# Mutating a minibinder against a RelE/StbE family toxin

An arginine projects from a helix near the start of the target chain, offering a binder both a charged tip for polar partners and a long stem to lie against. The target is a type II toxin-antitoxin system mRNA interferase toxin of the RelE/StbE family, from Verrucomicrobiota, and its partner here is a helical minibinder of 92 residues.

Target sequence: MLIDLSKRFRTRIRAFPKSRRREIARVIDAVRDGFGAPHLHSGLGIRRLQGNYFACRAGLKLRLVFRARAGVLYFITAGNHDEVEAFMKSL

Starting binder sequence: MKTKAQKVIELLREYKKEFKKKYKNYDPKEVEEALNIADALIMFLEIYELPDKQLKKMLEDMMEYKKENPNMKELKKAIFDYAEKLYKKVFK

Co-folded model of the target and the binder:
Amino acid sequence: MLIDLSKRFRTRIRAFPKSRRREIARVIDAVRDGFGAPHLHSGLGIRRLQGNYFACRAGLKLRLVFRARAGVLYFITAGNHDEVEAFMKSL
Amino acid sequence: MKTKAQKVIELLREYKKEFKKKYKNYDPKEVEEALNIADALIMFLEIYELPDKQLKKMLEDMMEYKKENPNMKELKKAIFDYAEKLYKKVFK
């Protein structure tokens, strides 16, 4: 699986402290390695939101939203539960 | 002393400049979309200090993706062709 990060996602990540950015990147790498293997999804907190949109956990309150399509994971945004819900409604 | 990841970042930044010059007469939106792949890789490597083994695998996955997608558009194909050159420069 390839990783792609939208401009919106990259902007949001730059706002986090360095240690949080590292943790987010580690989670992204783990999702890249485990996506498409259902037995690995539960450990990563991967949930389908709708269509080809997914979320995974990156710590206690943070979720990463990505699309999975044609061998690419496209990370779009990061936020808490309410922010992710609002993002999905704005599609 | 530069790590392999730092070498990849430098090479990608230089390639972006050449890419913009080479494809300056293409639709700017298509150019930006193709370059998003390079920008994403640069940011990931800047934030996360990948061990050489994982970096090597990431570049190998890009080369595999190119093989699996022979009909990709010219601008996107150019980015994946360059990923193969990066692999050869850094890991050979």
């Amino acid at each position: 699986m390839l990783i792609d990060l939208s401009k919106r996602f990259r902007t949001r990540i730059r706002a986090f402290p360095k240690s949080r950015r590292r943790e987010i990147a580690r989670v992204i790498d783990a999702v890249r390695d485990g996506f498409g293997a259902p037995h690995l999804h539960s450990g990563l907190g991967i949930r389908r939101l709708q269509g080809n949109y997914f979320a995974c956990r990156a710590g206690l309150k943070l979720r990463l939203v990505f699309r999975a399509r044609a061998g690419v994971l496209y990370f779009i945004t990061a936020g808490n539960h309410d922010e992710v819900e609002a993002f999905m409604k704005s599609l | 002393m530069k790590t392999k990841a730092q070498k990849v970042i430098e090479l990608l930044r230089e390639y972006k400049k050449e890419f913009k010059k080479k494809y300056k007469n293409y639709d700017p939106k298509e150019v930006e979309e193709a370059l998003n792949i390079a920008d994403a890789l640069i940011m990931f490597l800047e934030i996360y200090e990948l061990p050489d083994k994982q970096l090597k695998k990431m570049l190998e996955d890009m080369m595999e993706y190119k093989k699996e997608n022979p009909n990709m558009k010219e601008l996107k194909k150019a980015i994946f062709d360059y990923a193969e050159k990066l692999y050869k420069k850094v890991f050979k």

That arginine is target Arg10. Binder helix 2 runs past it, reaching from a target strand at Asp4 and Leu5 to a target helix bearing Ala25, Ile28 and Asp29. Binder helix 3 meets target Leu2 and Arg32.

All structures and changes in binding described here are computational predictions, and none has been checked by experiment. Each mutant is made from, and compared with, the best design so far, called the incumbent.

## p.Gln54Glu

The mutation p.Gln54Glu is expected to weaken binding greatly. Gln54, on binder helix 3, has no stable contact with the target, yet the glutamate mutant cannot be placed reliably on the toxin. Target Asp29 lies nearby, so repulsion between carboxylates is a plausible cause. The starting design remains the incumbent.

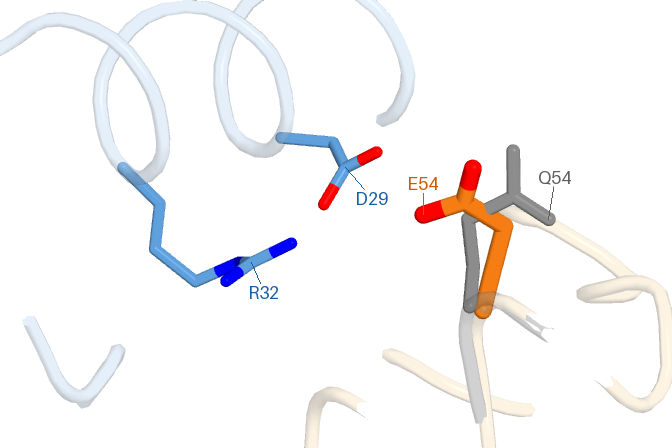
The p.Gln54Glu mutant is overlaid on the earlier pose, with the old side chain gray, the new one orange, and target Asp29 and Arg32 blue. The close-ups each come from a single predicted structure, whose polar contacts are dashed; the text counts only contacts that most of the models share.

## p.Asp61Gly

Our model suggests that p.Asp61Gly severely hinders recognition of the target. Asp61, on binder helix 3, forms a salt bridge with target Arg32, whereas the mutant yields no convincing complex. Glycine removes the charge and tends to loosen helices, and either effect could contribute. Aspartate stays.

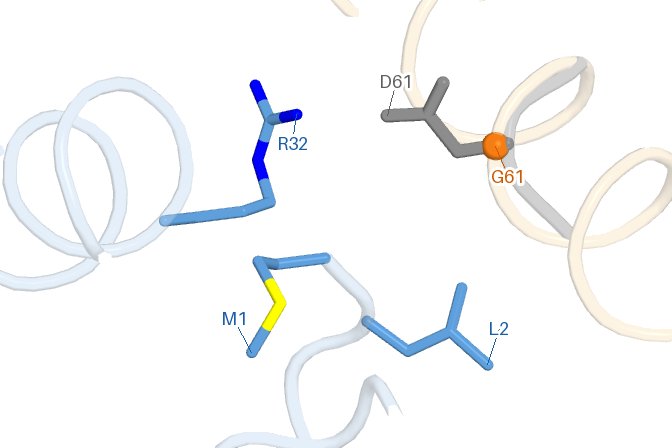
The p.Asp61Gly mutant is overlaid on the earlier pose beside target Met1, Leu2 and Arg32.

## p.Ala40Glu

For p.Ala40Glu, predicted binding to the target is much lower. Ala40, on binder helix 2, rests its methyl group against target Asp4 and Leu5. With glutamate there, the binding arrangement becomes uncertain. The longer side chain probably lacks room so close to the strand, and it would bring negative charge toward target Asp4. The mutation is dropped.

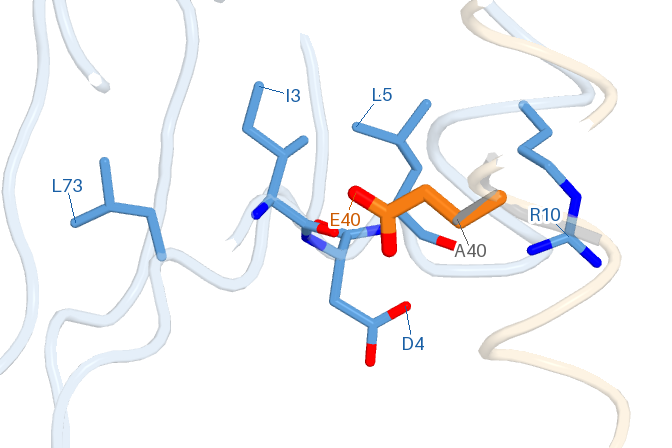
The p.Ala40Glu mutant is overlaid on the earlier pose among target Ile3, Asp4, Leu5, Arg10 and Leu73.

## p.Asp39Gln

When introduced into this binder, p.Asp39Gln is predicted to impair binding sharply. Asp39, on binder helix 2, only grazes target Arg10, but the glutamine mutant has no dependable bound structure. So faint a contact hardly explains the loss, although attraction between opposite charges can act without close packing and may matter here. The incumbent stands.

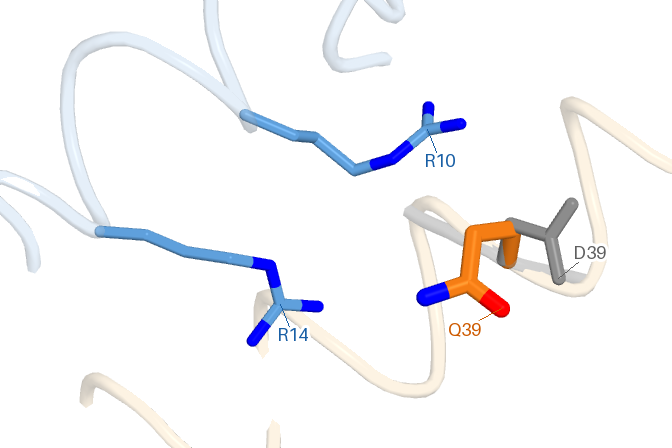
The p.Asp39Gln mutant is overlaid on the earlier pose near target Arg10 and Arg14.

## p.Ala40Ser

The mutation p.Ala40Ser is expected to improve binding greatly. Like alanine, binder Ser40 fits against target Asp4 and Leu5, and it adds a hydrogen bond to the backbone of Leu5. A small polar side chain seems well suited to reaching the strand without crowding it.

Neighboring contacts also shift. Binder Glu32, Asp39 and Met43 gain packing against target Lys7, Arg10 and Leu5, respectively, while binder Asn36 loses its hydrogen bonds to target Asp4 and the Leu5 backbone. The benefit may therefore reflect a broader settling of helix 2. This mutant becomes the incumbent, and Ser40 is carried forward.

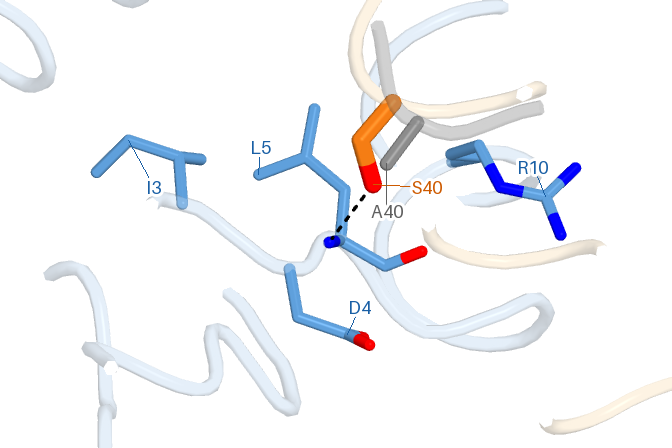
The p.Ala40Ser mutation is shown with target Ile3, Asp4, Leu5 and Arg10.

## p.Ser40Lys

Our model suggests that p.Ser40Lys strongly hinders recognition of the target. The binder gives up the serine that nestles against the target strand and bonds to its backbone, and no credible complex emerges. Long side chains of both charges have now fared badly here, which points to size as the likelier constraint. Ser40 is retained.

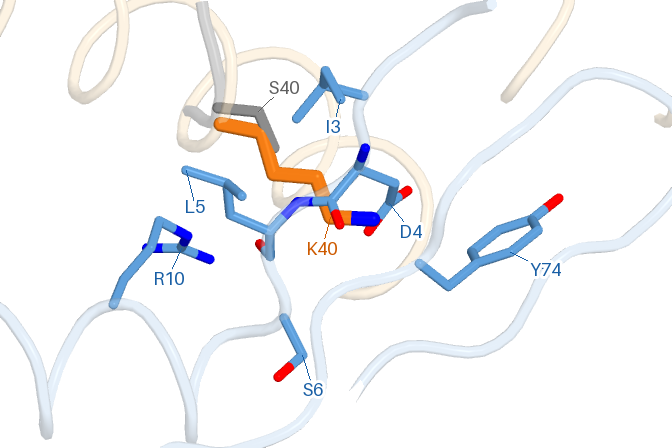
The p.Ser40Lys mutant is overlaid on the earlier pose among target Ile3, Asp4, Leu5, Ser6, Arg10 and Tyr74.

## p.Asp61Phe

For p.Asp61Phe, computed binding to the target is lower. In the incumbent, binder Asp61 only brushes target Leu2 and Arg32. Phenylalanine lies against target Met1 and Leu2, but binder Glu32 loses its packing with target Lys7, and binder Phe44 with target Ile28. The new hydrophobic contact apparently fails to repay those losses and the removal of an acid near Arg32. Aspartate is kept.

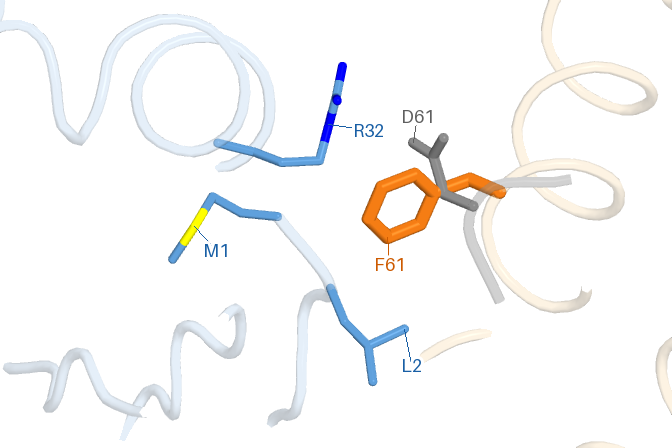
The p.Asp61Phe mutation is shown with target Met1, Leu2 and Arg32.

## p.Asn36Asp

When introduced into binder helix 2, p.Asn36Asp impairs modelled binding. The hydrogen bond from Asn36 to target Arg10 becomes a salt bridge. Binder Glu32 also trades packing for a salt bridge with target Lys7, and binder Ser40 gains a hydrogen bond to target Asp4.

These attractive contacts do not account for the result. The cost of stripping water from a carboxylate, or of placing it near target Asp4, may outweigh them. Asn36 stays.

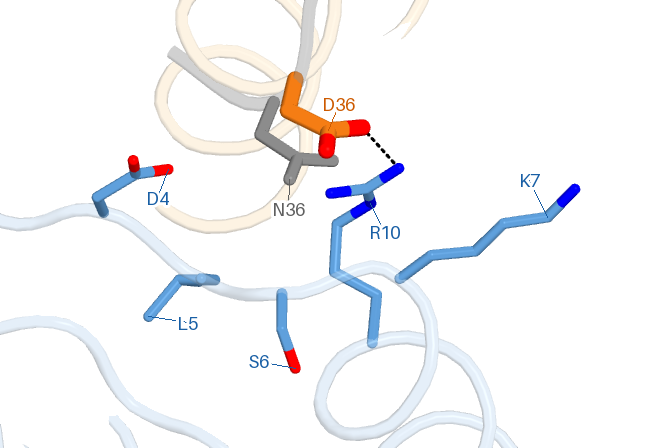
The p.Asn36Asp mutation is shown with target Asp4, Leu5, Ser6, Lys7 and Arg10.

## p.Tyr48Gln

The mutation p.Tyr48Gln is expected to weaken binding. Tyr48, in the binder loop after helix 2, spreads across target Ala25, Arg26 and Asp29. Glutamine reaches only Ala25, and binder Glu32 no longer rests on target Lys7. These changes alone do not establish why the mutant falls behind. The incumbent is unchanged.

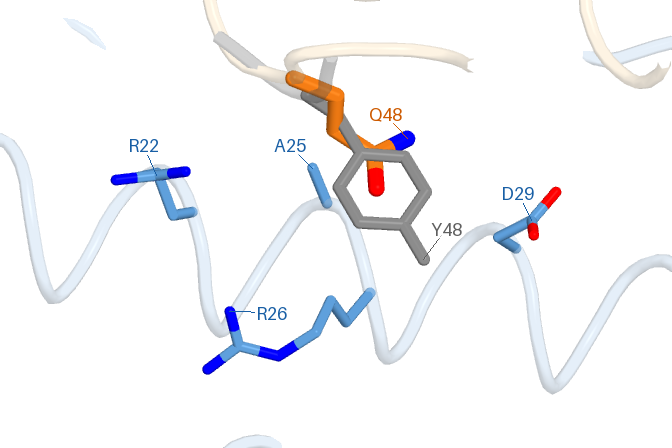
The p.Tyr48Gln mutation is shown with target Arg22, Ala25, Arg26 and Asp29.

## p.Tyr48Ser

Our model suggests that p.Tyr48Ser enhances recognition of the target. Serine gives up the broad contact of tyrosine and merely skims target Ala25, and binder Glu32 again loses its packing with target Lys7. Elsewhere, however, binder Asn36 regains its hydrogen bond to target Asp4, binder Phe44 its packing with target Ile3, and binder Asp61 its salt bridge with target Arg32.

A small loop residue may let the helices seat better, a compensation not seen with glutamine. The new incumbent carries Ser40 and Ser48.

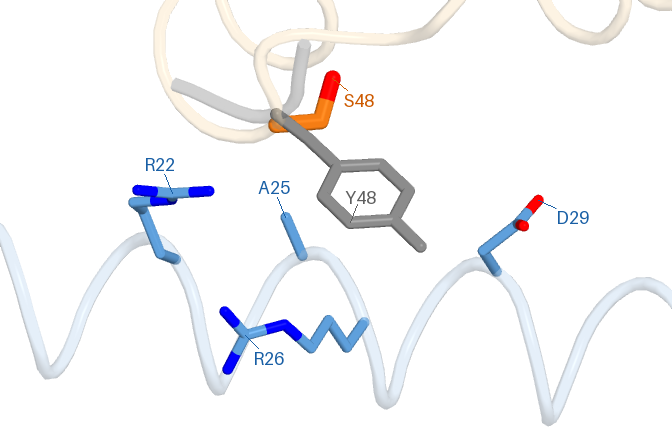
The p.Tyr48Ser mutation is shown with target Arg22, Ala25, Arg26 and Asp29.

## p.Asn71Asp

For p.Asn71Asp, predicted binding to the target is about steady. Neither asparagine nor aspartate makes a lasting contact from this binder loop, so the added charge presumably lies too far from the interface to matter. The mutation is not adopted.

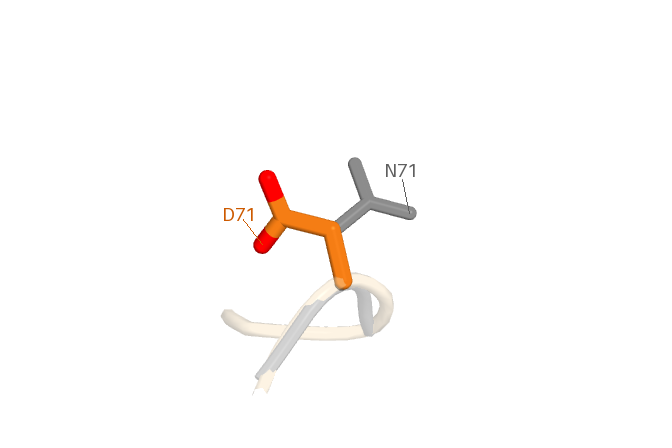
The p.Asn71Asp mutation is shown with no target residue close enough to draw.

## p.Ser48Thr

When introduced into this binder, p.Ser48Thr is predicted to impair binding severely. Threonine sits against target Ala25, which serine scarcely reaches, while binder Phe44 loses its contact with target Ile3. Tyrosine, glutamine and threonine all press on Ala25 and all trail serine, suggesting that bulk here disturbs the fit elsewhere. The size of the penalty for an added methyl group remains unexplained. Ser48 is retained.

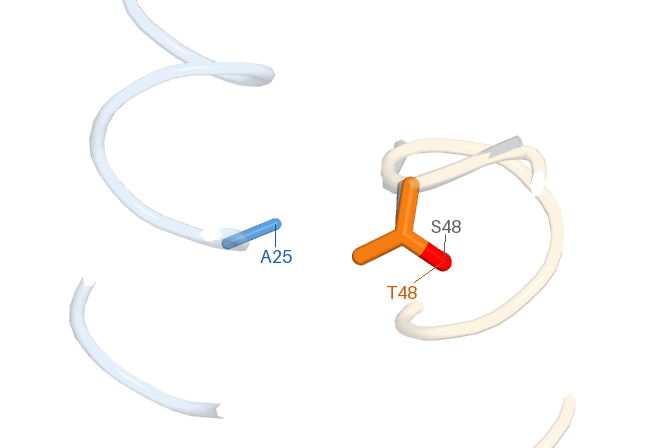
The p.Ser48Thr mutation is shown with target Ala25.

## p.Gln54His

The mutation p.Gln54His is expected to improve binding. In the incumbent, binder Gln54 makes only glancing contact with target Asp29. Histidine settles against that residue, and binder Glu49 gains packing with target Arg22. A polar ring that is neutral or partly positive plausibly suits an acidic neighbor, consistent with the poor showing of glutamate here. His54 joins Ser40 and Ser48 in the new incumbent.

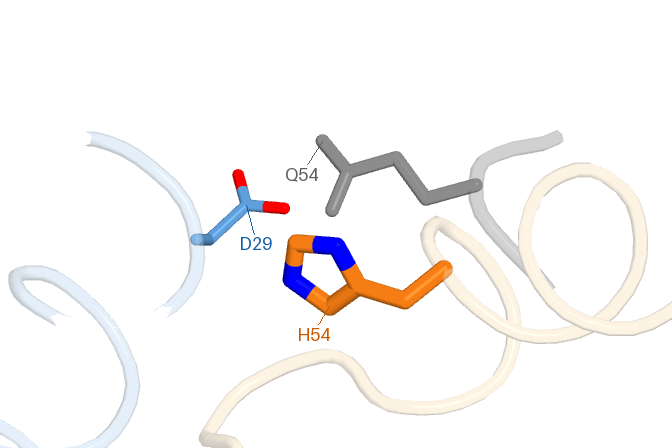
The p.Gln54His mutation is shown with target Asp29.

## p.Asp39Phe

Our model suggests that p.Asp39Phe greatly hinders recognition of the target. By this stage, binder Asp39 both lies against target Arg10 and forms a salt bridge with it, whereas phenylalanine finds no stable partner. Together with the glutamine result, this implies that negative charge matters at position 39. Aspartate stays.

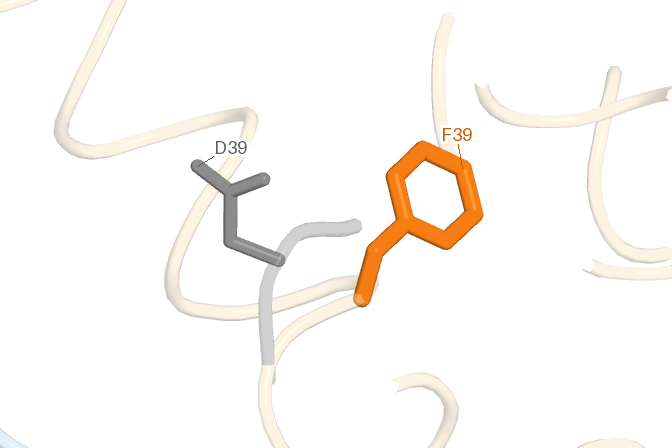
The p.Asp39Phe mutation is shown with the old binder overlaid on the new pose and no target residue close enough to draw.

## p.Met43Thr

For p.Met43Thr, modelled binding to the target is essentially steady. Met43, on binder helix 2, spans target Leu5, Arg10, Ile13 and Arg14, while the shorter threonine keeps only Leu5 and Arg10. The outer contacts appear dispensable, but the mutation brings no clear gain and methionine is kept.

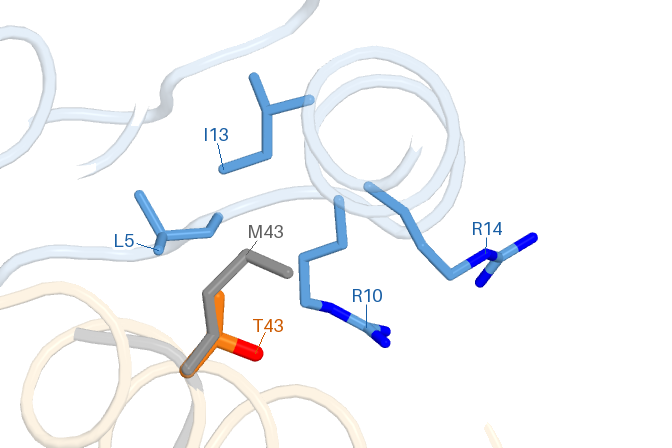
The p.Met43Thr mutation is shown with target Leu5, Arg10, Ile13 and Arg14.

## p.Glu49Ala

When introduced into this binder, p.Glu49Ala has little effect on predicted binding. Binder loop residue Glu49 leans on target Arg22 and forms a salt bridge with target Arg26. Alanine preserves only the packing. The bridge may contribute little, as is common when water competes for surface charges. The incumbent stands.

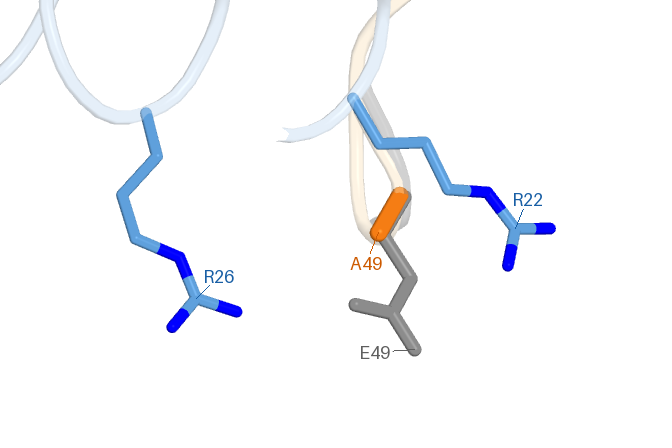
The p.Glu49Ala mutation is shown with target Arg22 and Arg26.

## The design combining p.Ala40Ser, p.Tyr48Ser and p.Gln54His

The best design overall carries these three mutations. Its predicted binding is far better than that of the starting binder, and its interface is modelled with confidence.

Final binder sequence: MKTKAQKVIELLREYKKEFKKKYKNYDPKEVEEALNIADSLIMFLEISELPDKHLKKMLEDMMEYKKENPNMKELKKAIFDYAEKLYKKVFK

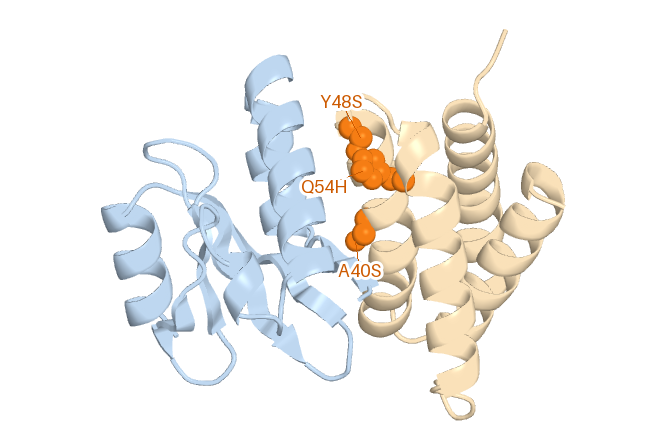
The whole final complex is shown with the target pale blue, the binder pale orange, and the side chains that differ from the start as orange spheres.

## What this target wants from a binder

Around target Arg10 and the adjoining strand, the predictions favor a precise polar arrangement on binder helix 2: neutral asparagine at 36, negative aspartate at 39, and a small serine at 40 that bonds to the backbone of target Leu5. On binder helix 3, they favor histidine at 54 against target Asp29 and aspartate at 61 opposite target Arg32. In the intervening loop, serine is preferred at 48 despite making almost no contact.

Hydrophobic packing completes the modelled interface. Binder Phe44 and Ile47 cover the target helix around Ala25, while binder Met62, Tyr65 and Phe80 gather around target Leu2, although no mutant tests these positions. Binder positions 43, 49 and 71 tolerate the substitutions tried.

The predictions disfavor long, charged side chains at binder position 40, an added acid at 36 or 54, loss of the acid at 39 or 61, and the larger residues tried at 48. They reward the fit of the whole interface more consistently than any extra salt bridge or patch of packing.